A tryptophan sits near one end of the site on this target, a protein kinase from Terriglobus saanensis. Beside it is an isoleucine, and around them lie helices rich in aspartate and glutamate. The starting binder is an 85-residue minibinder that presents two helices to this surface. All structures and binding effects here come from computation, not experiment.

Target sequence: MLLSGDSIAVLPFLDLTDKMSEEPFADGMTEELIDKLSGVPGLKVPGATSSFYFKGKRIAIADIAKTLGVSYVPDGSVRKSGLMLRVVARLIRADNGYVVWSETYDRPFQDKIWVQDDIASEVTKALRRGVVGSRSEQGK

Starting binder: MARRFRRLLRKILRQFRRSMRRIRLQFRALQRLGGGGPDYPNAREELLKKFRRYLDFFKESFEQFKRKVKKYKKKKKKKKRRRRR

The predicted pose of the binder on its target:
């Protein structure tokens, strides 16, 4: 769903595990996604310091996006079920607050730093493919 | 091969340093808002619990890293002995 010149601010991933034991993993997911997206030519991505400023604050997404000067706000969540980590990533349009893309990634509960890299790469690929899809040509 | 382990270790250390910095800033913010306020002891206790959870996570990450290095060295030593035979 992303075009060259688009602006995108990654919000901190939420730890939704029962004991809040995966907040550091969720933080790393945020950092890795910012790093991957910043490597995409033409995307404007605020750095981790800007994104983490909003962690734990009750601020509407529209206001966050306005403050950061961005049109899209990916966020996500982390859950744990037995031996699996479940990561949900979403892309939200800042102007209307609607989720325009969402994907779920299930990975074994092992090598968590590697899992962050893996999922961040997959999310970045998916968001780039969405750019082509959103241009779904009305060849008129 | 050794480059992959160094890169992984560097990533763990970077995340650890960044997490600790953010927690330190949260302690400073808490102290500024009300070191003497009625909710300060609860808020401080919760932040200490958060700090411990982060420490436990990175301790586990370092232990898993050490096990990977040990397993790799064991395989390399066994392979080296077979060639020398």
């Amino acid at each position: 769903m992303l075009l060259s010149g688009d602006s995108i601010a990654v919000l901190p991933f939420l730890d939704l595990t029962d004991k809040m034991s995966e907040e550091p993993f969720a933080d790393g997911m945020t950092e890795e996604l910012i790093d991957k997206l910043s490597g995409v030519p033409g995307l404007k991505v605020p750095g981790a310091t800007s994104s983490f400023y909003f962690k734990g604050k009750r601020i509407a997404i529209a206001d966050i996006a306005k403050t950061l000067g961005v049109s899209y706000v990916p966020d996500g969540s982390v859950r744990k079920s037995g031996l699996m980590l479940r990561v949900v990533a979403r892309l939200i349009r800042a102007d209307n607050g609607y989720v325009v893309w969402s994907e779920t990634y299930d990975r074994p509960f092992q090598d968590k730093i590697w899992v962050q890299d893996d999922i961040a790469s997959e999310v970045t690929k998916a968001l780039r493919r969405g750019v082509v899809g959103s241009r779904s040509e009305q060849g008129k | 091969m050794a480059r992959r382990f160094r890169r992984l270790l560097r990533k763990i250390l970077r995340q650890f340093r960044r997490s600790m910095r953010r927690i330190r800033l949260q302690f400073r913010a808490l102290q500024r808002l009300g070191g003497g306020g009625p909710d300060y002891p609860n808020a401080r206790e919760e932040l200490l619990k958060k700090f411990r959870r982060y420490l436990d996570f990175f301790k586990e990450s370092f232990e898993q890293f050490k096990r990977k290095v040990k397993k790799y060295k064991k395989k390399k030593k066994k392979k080296k002995r077979r060639r020398r035979r």

Mutations always refer to the binder, and each variant is built on and compared with the running best, initially the starting design.

The first variant is Lys11Ile+Tyr54His. Lys11, on the first helix, forms salt bridges with target Glu32 and Asp117. Tyr54, on the second, lies against target Pro24 and hydrogen-bonds to Glu23, Asp27 and Lys55. Predicted binding is weaker. Ile11 still touches Glu32 and Asp117, but without a charge, and His54 keeps only Pro24. Lost polar contacts at either position could be responsible.

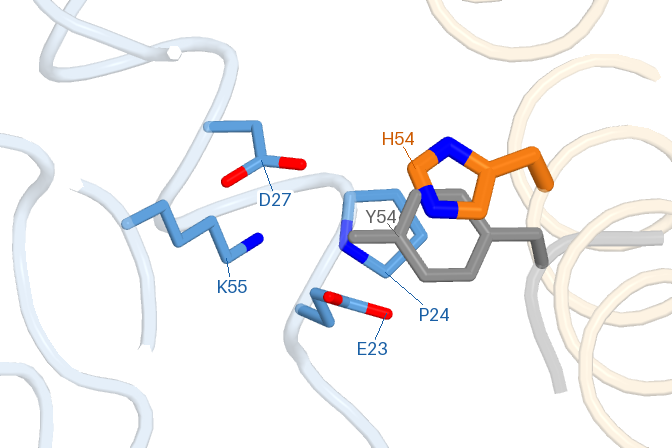
Tyr54His beside target Glu23, Pro24, Asp27 and Lys55, with the old side chain in gray, the new one in orange and target residues in blue. In every panel, a dashed line is a polar contact in that particular model; some don't hold up in repeat predictions, and the text doesn't count them.

Phe57Leu+Phe58His changes neighbors on the second helix. Phe57 rests against target Pro24, Phe25 and Lys112, while Phe58 has no consistent target contact. The result is a large predicted loss, and the binder cannot be placed reliably. Leucine may fill the patch less well than a flat ring, or histidine may disturb the binder's own packing.

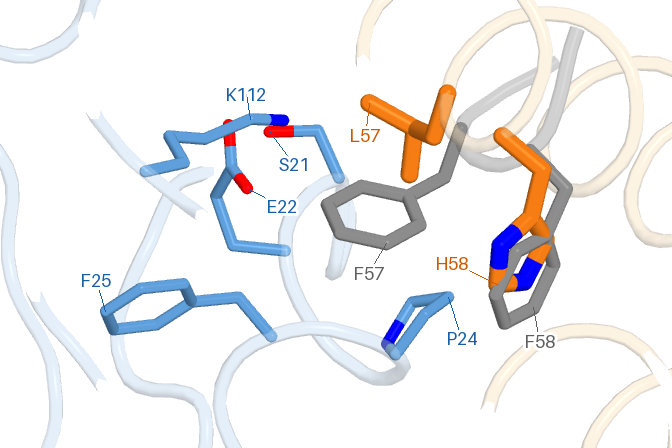
Phe57Leu+Phe58His near target Pro24, Phe25 and Lys112.

Arg18Lys+Arg22Lys keeps the charges on the first helix. Arg18 grazes target Glu31, while Arg22 pairs with Asp27 and Glu31 and leans on Phe52. The variant is predicted to destabilize the complex. Lys18 gains a salt bridge to Glu31, but Lys22 only brushes Phe52, suggesting that arginine's broad guanidinium group spans these carboxylates better than an amine.

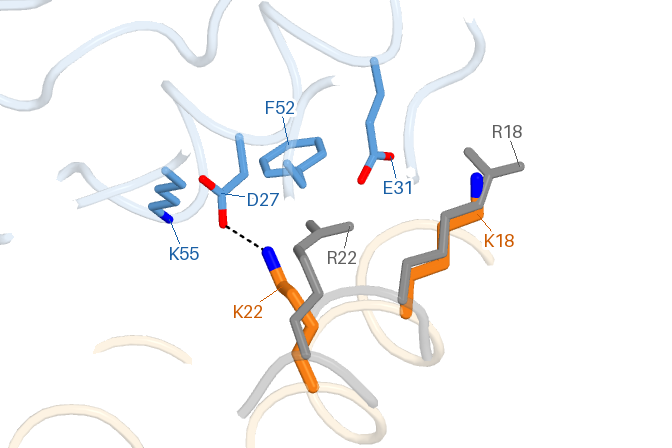
Arg18Lys+Arg22Lys with target Asp27, Glu31 and Phe52.

Tyr54Trp+Phe58Val enlarges the ring that hydrogen-bonds to target Glu23, Asp27 and Lys55, and shrinks a residue with no regular target partner. Predicted binding is much weaker. Trp54 retains only Pro24, and Val58 stays off the target. The indole may fit poorly, or the binder may need the bulk of Phe58 internally.

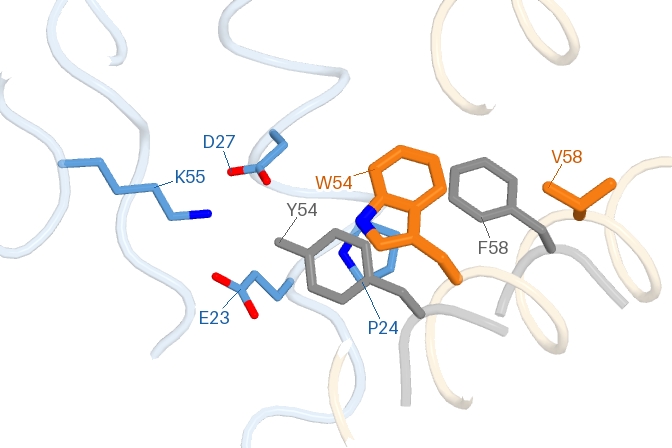
Tyr54Trp+Phe58Val near target Glu23, Pro24, Asp27 and Lys55.

Arg53Met+Tyr54Gln replaces the same tyrosine along with Arg53, which hydrogen-bonds to the backbone of target Met20. Predicted binding is essentially unchanged. Met53 settles against target Ser21 and Pro24, Gln54 touches Pro24, and binder Arg18 gains a salt bridge to target Asp35. The tyrosine's hydrogen bonds therefore seem dispensable when other contacts compensate. The tie leaves the running best in place.

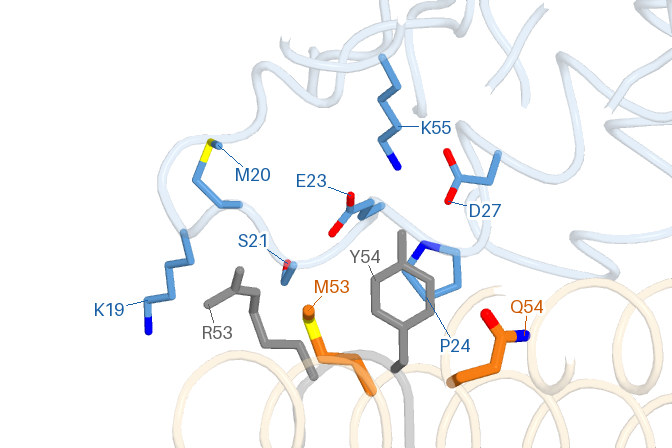
Arg53Met+Tyr54Gln beside target Met20, Ser21, Glu23 and Pro24.

In Ser19Val+Phe57Gln, the serine lightly touches target Asp27 and the phenylalanine covers Pro24, Phe25 and Lys112. A large predicted loss follows, with no trustworthy docking arrangement. A polar amide is plausibly a poor match for that largely nonpolar patch, though Val19 may contribute.

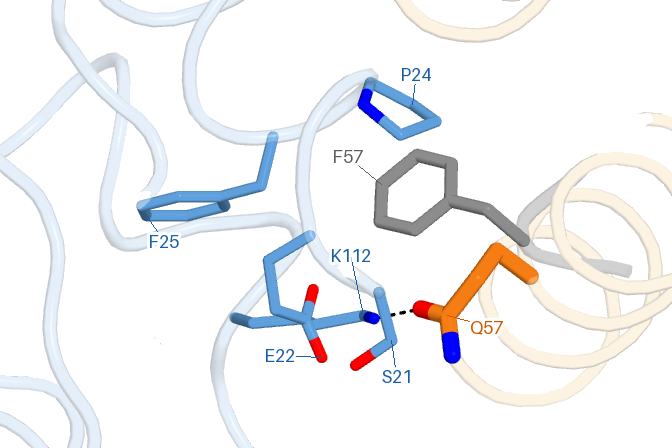
Phe57Gln near target Pro24, Phe25 and Lys112.

Tyr54Ser+Phe57Ala removes the two rings that share target Pro24. This is predicted to destabilize the complex severely. Ser54 only skims Pro24, and Ala57 touches it without reaching Phe25 or Lys112. Such small side chains probably leave too much of the surface uncovered.

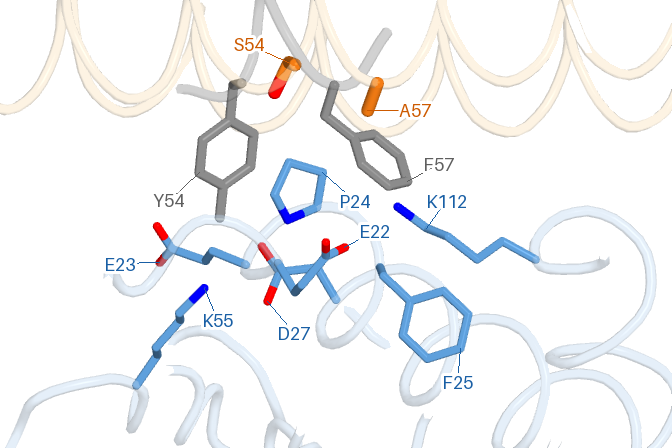
Tyr54Ser+Phe57Ala with target Pro24, Phe25, Asp27 and Lys112.

Ser19Glu+Arg53Ser alters the serine near target Asp27 and the arginine bonded to the Met20 backbone. Predicted binding is far weaker. Glu19 brings a negative charge close to target Asp27 and Glu31, and Ser53 hardly reaches Pro24. Repulsion is a likely cause, perhaps compounded by losing a long side chain at 53.

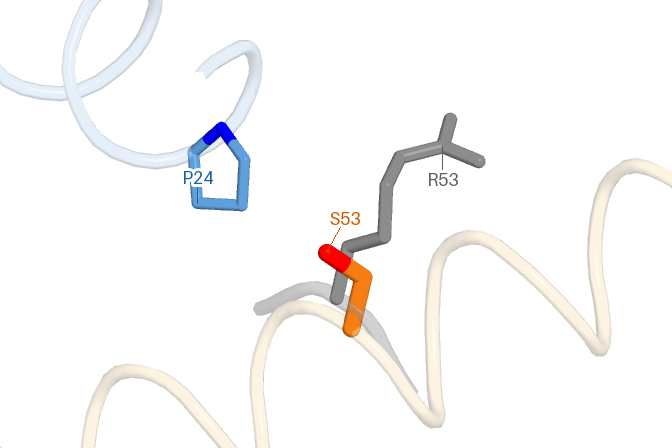
Arg53Ser near target Pro24, with the old binder laid onto the new pose.

Next is Gln15Val+Arg18Asn, where Gln15 hydrogen-bonds to target Gln116 and Arg18 grazes Glu31. The outcome is a predicted loss. Asn18 forms a hydrogen bond to Glu31, but Val15 makes only glancing contact with Gly28 and Glu31. Giving up the Gln116 bond, or a positive charge over an acidic surface, may outweigh the new interaction.

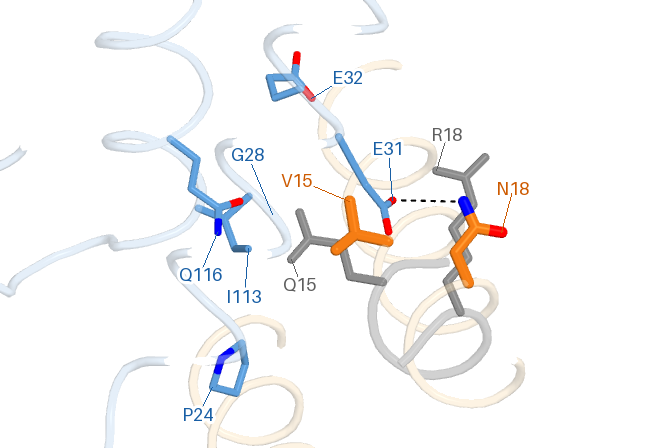
Gln15Val+Arg18Asn near target Gly28, Glu31 and Gln116.

Arg22Asn+Phe57Arg replaces the partner of target Asp27 and Glu31 together with the ring on Pro24 and Phe25. The predicted loss is large, and the model finds no dependable position for the binder. Asparagine is probably too short to span the acids, and Arg57 would put a charge near target Lys112. Either could be enough.

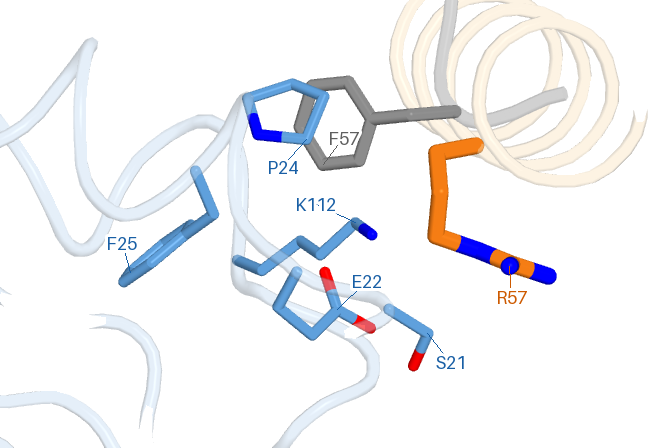
Phe57Arg near target Pro24, Phe25 and Lys112.

Gln15Leu+Lys50Asn changes the residue bonded to target Gln116 and a second-helix lysine that pairs with target Glu23, close to the like-charged Lys55. Predicted binding is much weaker, and the binder's placement becomes uncertain. Leucine cannot make the side-chain hydrogen bond, nor asparagine the salt bridge, so each helix may lose an anchor.

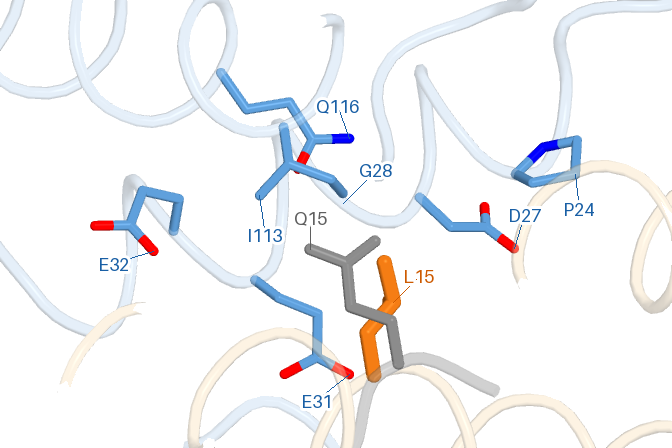
Gln15Leu with target Gly28, Glu32 and Gln116.

Lys50Ala+Arg53Phe exchanges the basic residues that hold target Glu23 and the Met20 backbone. It is predicted to destabilize the complex markedly. Ala50 makes no lasting contact, while Phe53 lies on target Ser21 and Pro24. Met53 made similar contacts in a tolerated variant, so suspicion falls on the missing Lys50, although the rigid ring is not excluded.

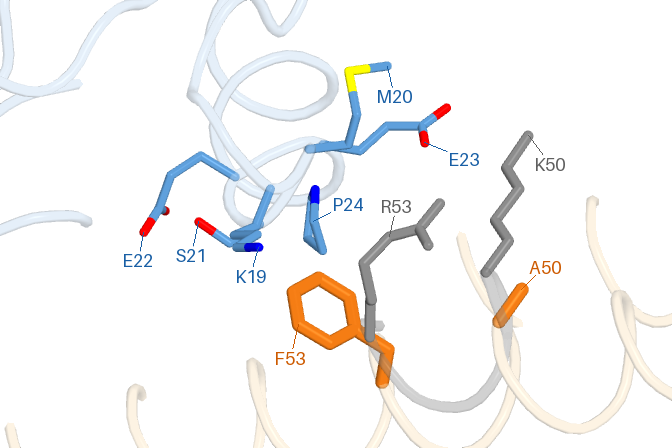
Lys50Ala+Arg53Phe beside target Met20, Ser21, Glu23 and Pro24.

Arg22Leu+Tyr54Asn changes two residues that converge on target Asp27, through a salt bridge and a hydrogen bond respectively. Predicted binding weakens. Leu22 brushes Asp27 and Lys55, and Asn54 keeps only Pro24. Leaving Asp27 without these partners may be the cost, and a new contact between binder Arg18 and target Phe52 does not appear to repay it.

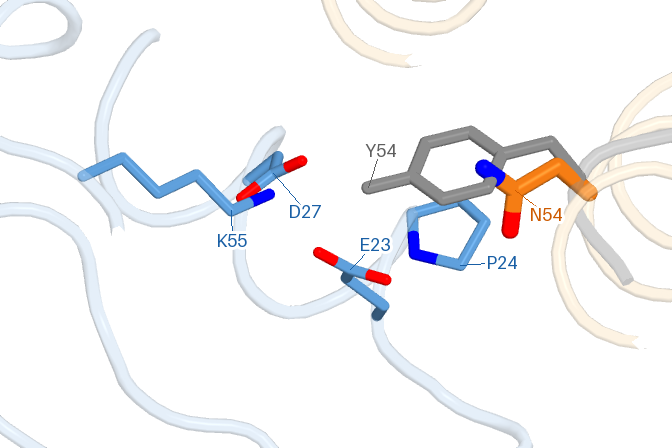
Tyr54Asn near target Glu23, Pro24, Asp27 and Lys55.

In Ile12Leu+Glu63Lys, the first-helix isoleucine grazes target Ile113 and the second-helix glutamate has no consistent target contact. The result is a predicted gain, and this variant becomes the running best. Leu12 still only grazes Ile113 and Lys63 stays off the target, so their own contacts do not explain it. Elsewhere, binder Arg4 and Arg7 form salt bridges to target Asp117. A small shift of the helix, or greater positive charge opposite an acidic site, may help.

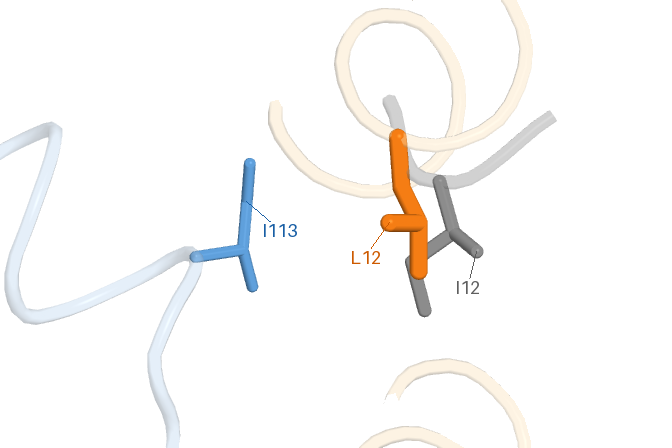
Ile12Leu beside target Ile113.

On this new background comes Arg4Lys+Tyr54His. Arg4 pairs with target Asp117, and Tyr54 hydrogen-bonds to Asp27 and Lys55. The pair is predicted to destabilize the complex. Lys4 lies against target Trp114 instead, while His54 touches Pro24 and bonds to Glu23. As at position 22, lysine fails to reproduce an arginine's salt bridge, though the histidine may share the blame.

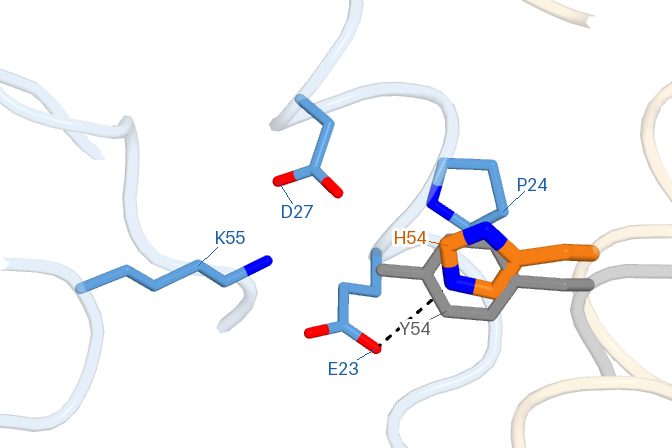
Tyr54His with target Glu23, Pro24, Asp27 and Lys55.

Lys50Leu+Phe65Val replaces the partner of target Glu23 and a second-helix ring in light contact with Ile113 and Trp114. Predicted binding is weaker. Leu50 merely skims Glu23, and Val65 loses touch with the target. Binder Arg4 also lets go of target Asp117, and binder Lys68 of Trp114, suggesting that both ends of the interface loosen.

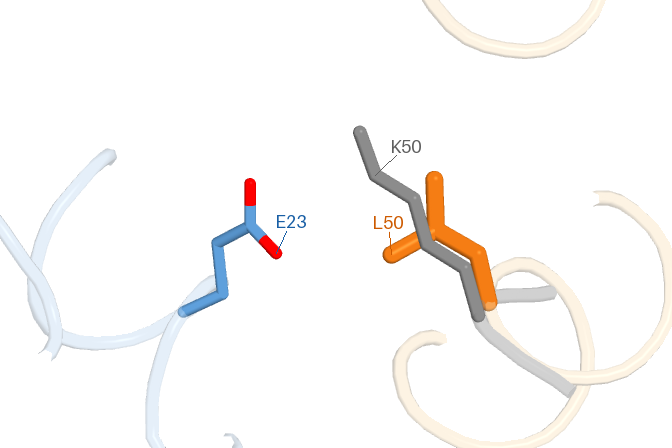
Lys50Leu beside target Glu23.

Leu8Ile+Lys11Ile acts on the first helix. Leu8 sits against target Ile113, Trp114 and Asp117, while Lys11 bridges Glu32 and Asp117 but lies near the like-charged Lys36. This is predicted to stabilize the complex, and it becomes the running best. Ile8 keeps the leucine's partners, and Ile11 adds Ile113 while still touching Glu32 and Asp117. Binder Leu12 closes onto Ile113, and binder Arg14 and Gln15 engage target Glu32.

The likely benefit is fuller nonpolar cover of Ile113, with neighbors satisfying the acids that Lys11 leaves. Lys11Ile was also part of the first variant's predicted loss, so its value may depend on the accompanying mutations.

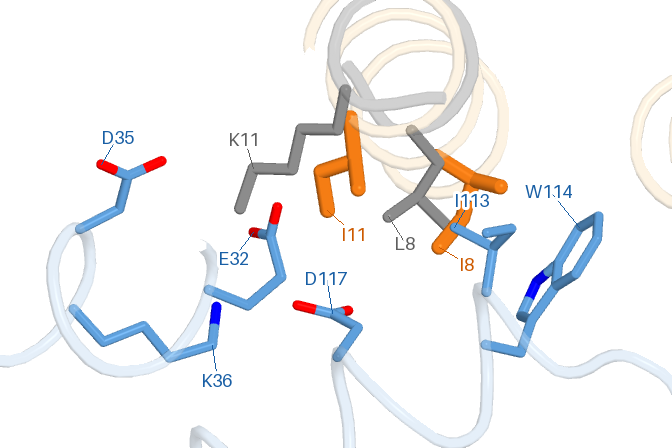
Leu8Ile+Lys11Ile with target Glu32, Lys36, Ile113, Trp114 and Asp117.

Ile11Met+Gln64Leu changes the isoleucine against target Glu32, Ile113 and Asp117, and a second-helix glutamine bonded to the Asp111 backbone. A predicted loss results. Met11 keeps the same partners, whereas Leu64 only grazes target Lys112 and Ile113, and the salt bridges of binder Arg4 and Lys50 disappear. The missing backbone bond is a plausible cause, as is methionine's flexibility.

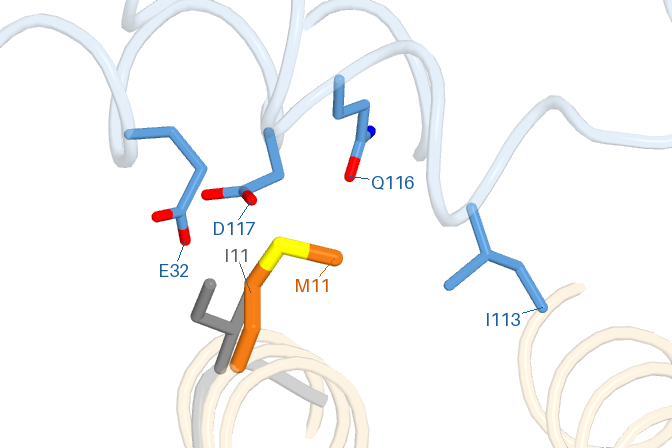
Ile11Met near target Glu32, Ile113 and Asp117.

Arg22Lys+Lys68Tyr alters the arginine spanning target Asp27 and Glu31, and a second-helix lysine that pairs with Asp111 and lies along Trp114. Predicted binding is far weaker. Lys22 again only brushes Phe52. Tyr68 hydrogen-bonds to Asp111 and contacts Ile113 and Trp114, but binder Lys50 loses target Glu23. The added aromatic contact apparently cannot offset the lost salt bridges.

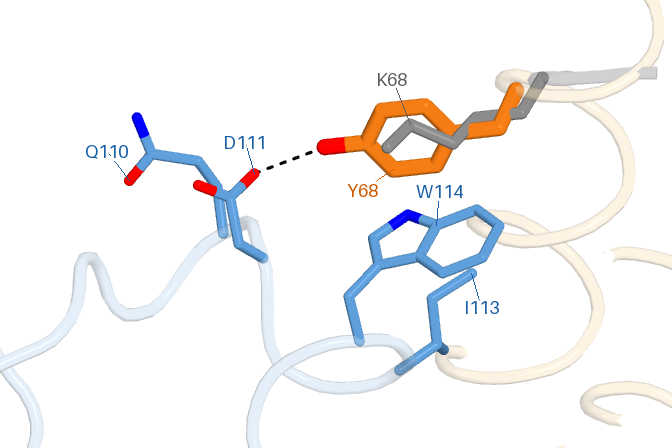
Lys68Tyr with target Asp111, Ile113 and Trp114.

The best design overall carries Leu8Ile+Lys11Ile+Ile12Leu+Glu63Lys. Its predicted binding is stronger than that of the start, and its interface is modelled with confidence.

Final binder: MARRFRRILRILLRQFRRSMRRIRLQFRALQRLGGGGPDYPNAREELLKKFRRYLDFFKESFKQFKRKVKKYKKKKKKKKRRRRR

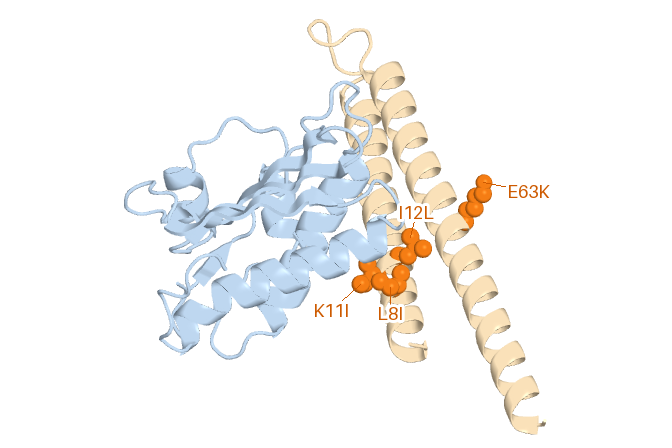
The final complex, with the target in pale blue, the binder in pale orange and side chains that differ from the start as orange spheres.

The predictions favor a binder that covers two nonpolar patches and meets the surrounding acids with long, basic side chains. Because mutations came in pairs, each individual preference remains an inference. Target Ile113 and Trp114 suit a cluster of branched aliphatic residues, here Ile8, Ile11 and Leu12, flanked by the rings of Phe5 and Phe65. Target Pro24 and Phe25 suit phenylalanine at binder position 57, since every variant replacing it brings a large predicted loss. Tyrosine is the safest choice at 54, although glutamine is tolerated alongside Met53.

Among the polar positions, the predictions favor arginine at 22 for target Asp27 and Glu31, arginine at 4 for Asp117 and Asp118, lysine at 50 for Glu23, and lysine at 68 for Asp111. Glutamines at 15 and 64 supply hydrogen bonds to target Gln116 and the Asp111 backbone. The changes to avoid are an acid at 19, lysine in place of Arg4 or Arg22, loss of the ring at 57 and probably at 58, and removal of a salt bridge where no neighbor can take it over.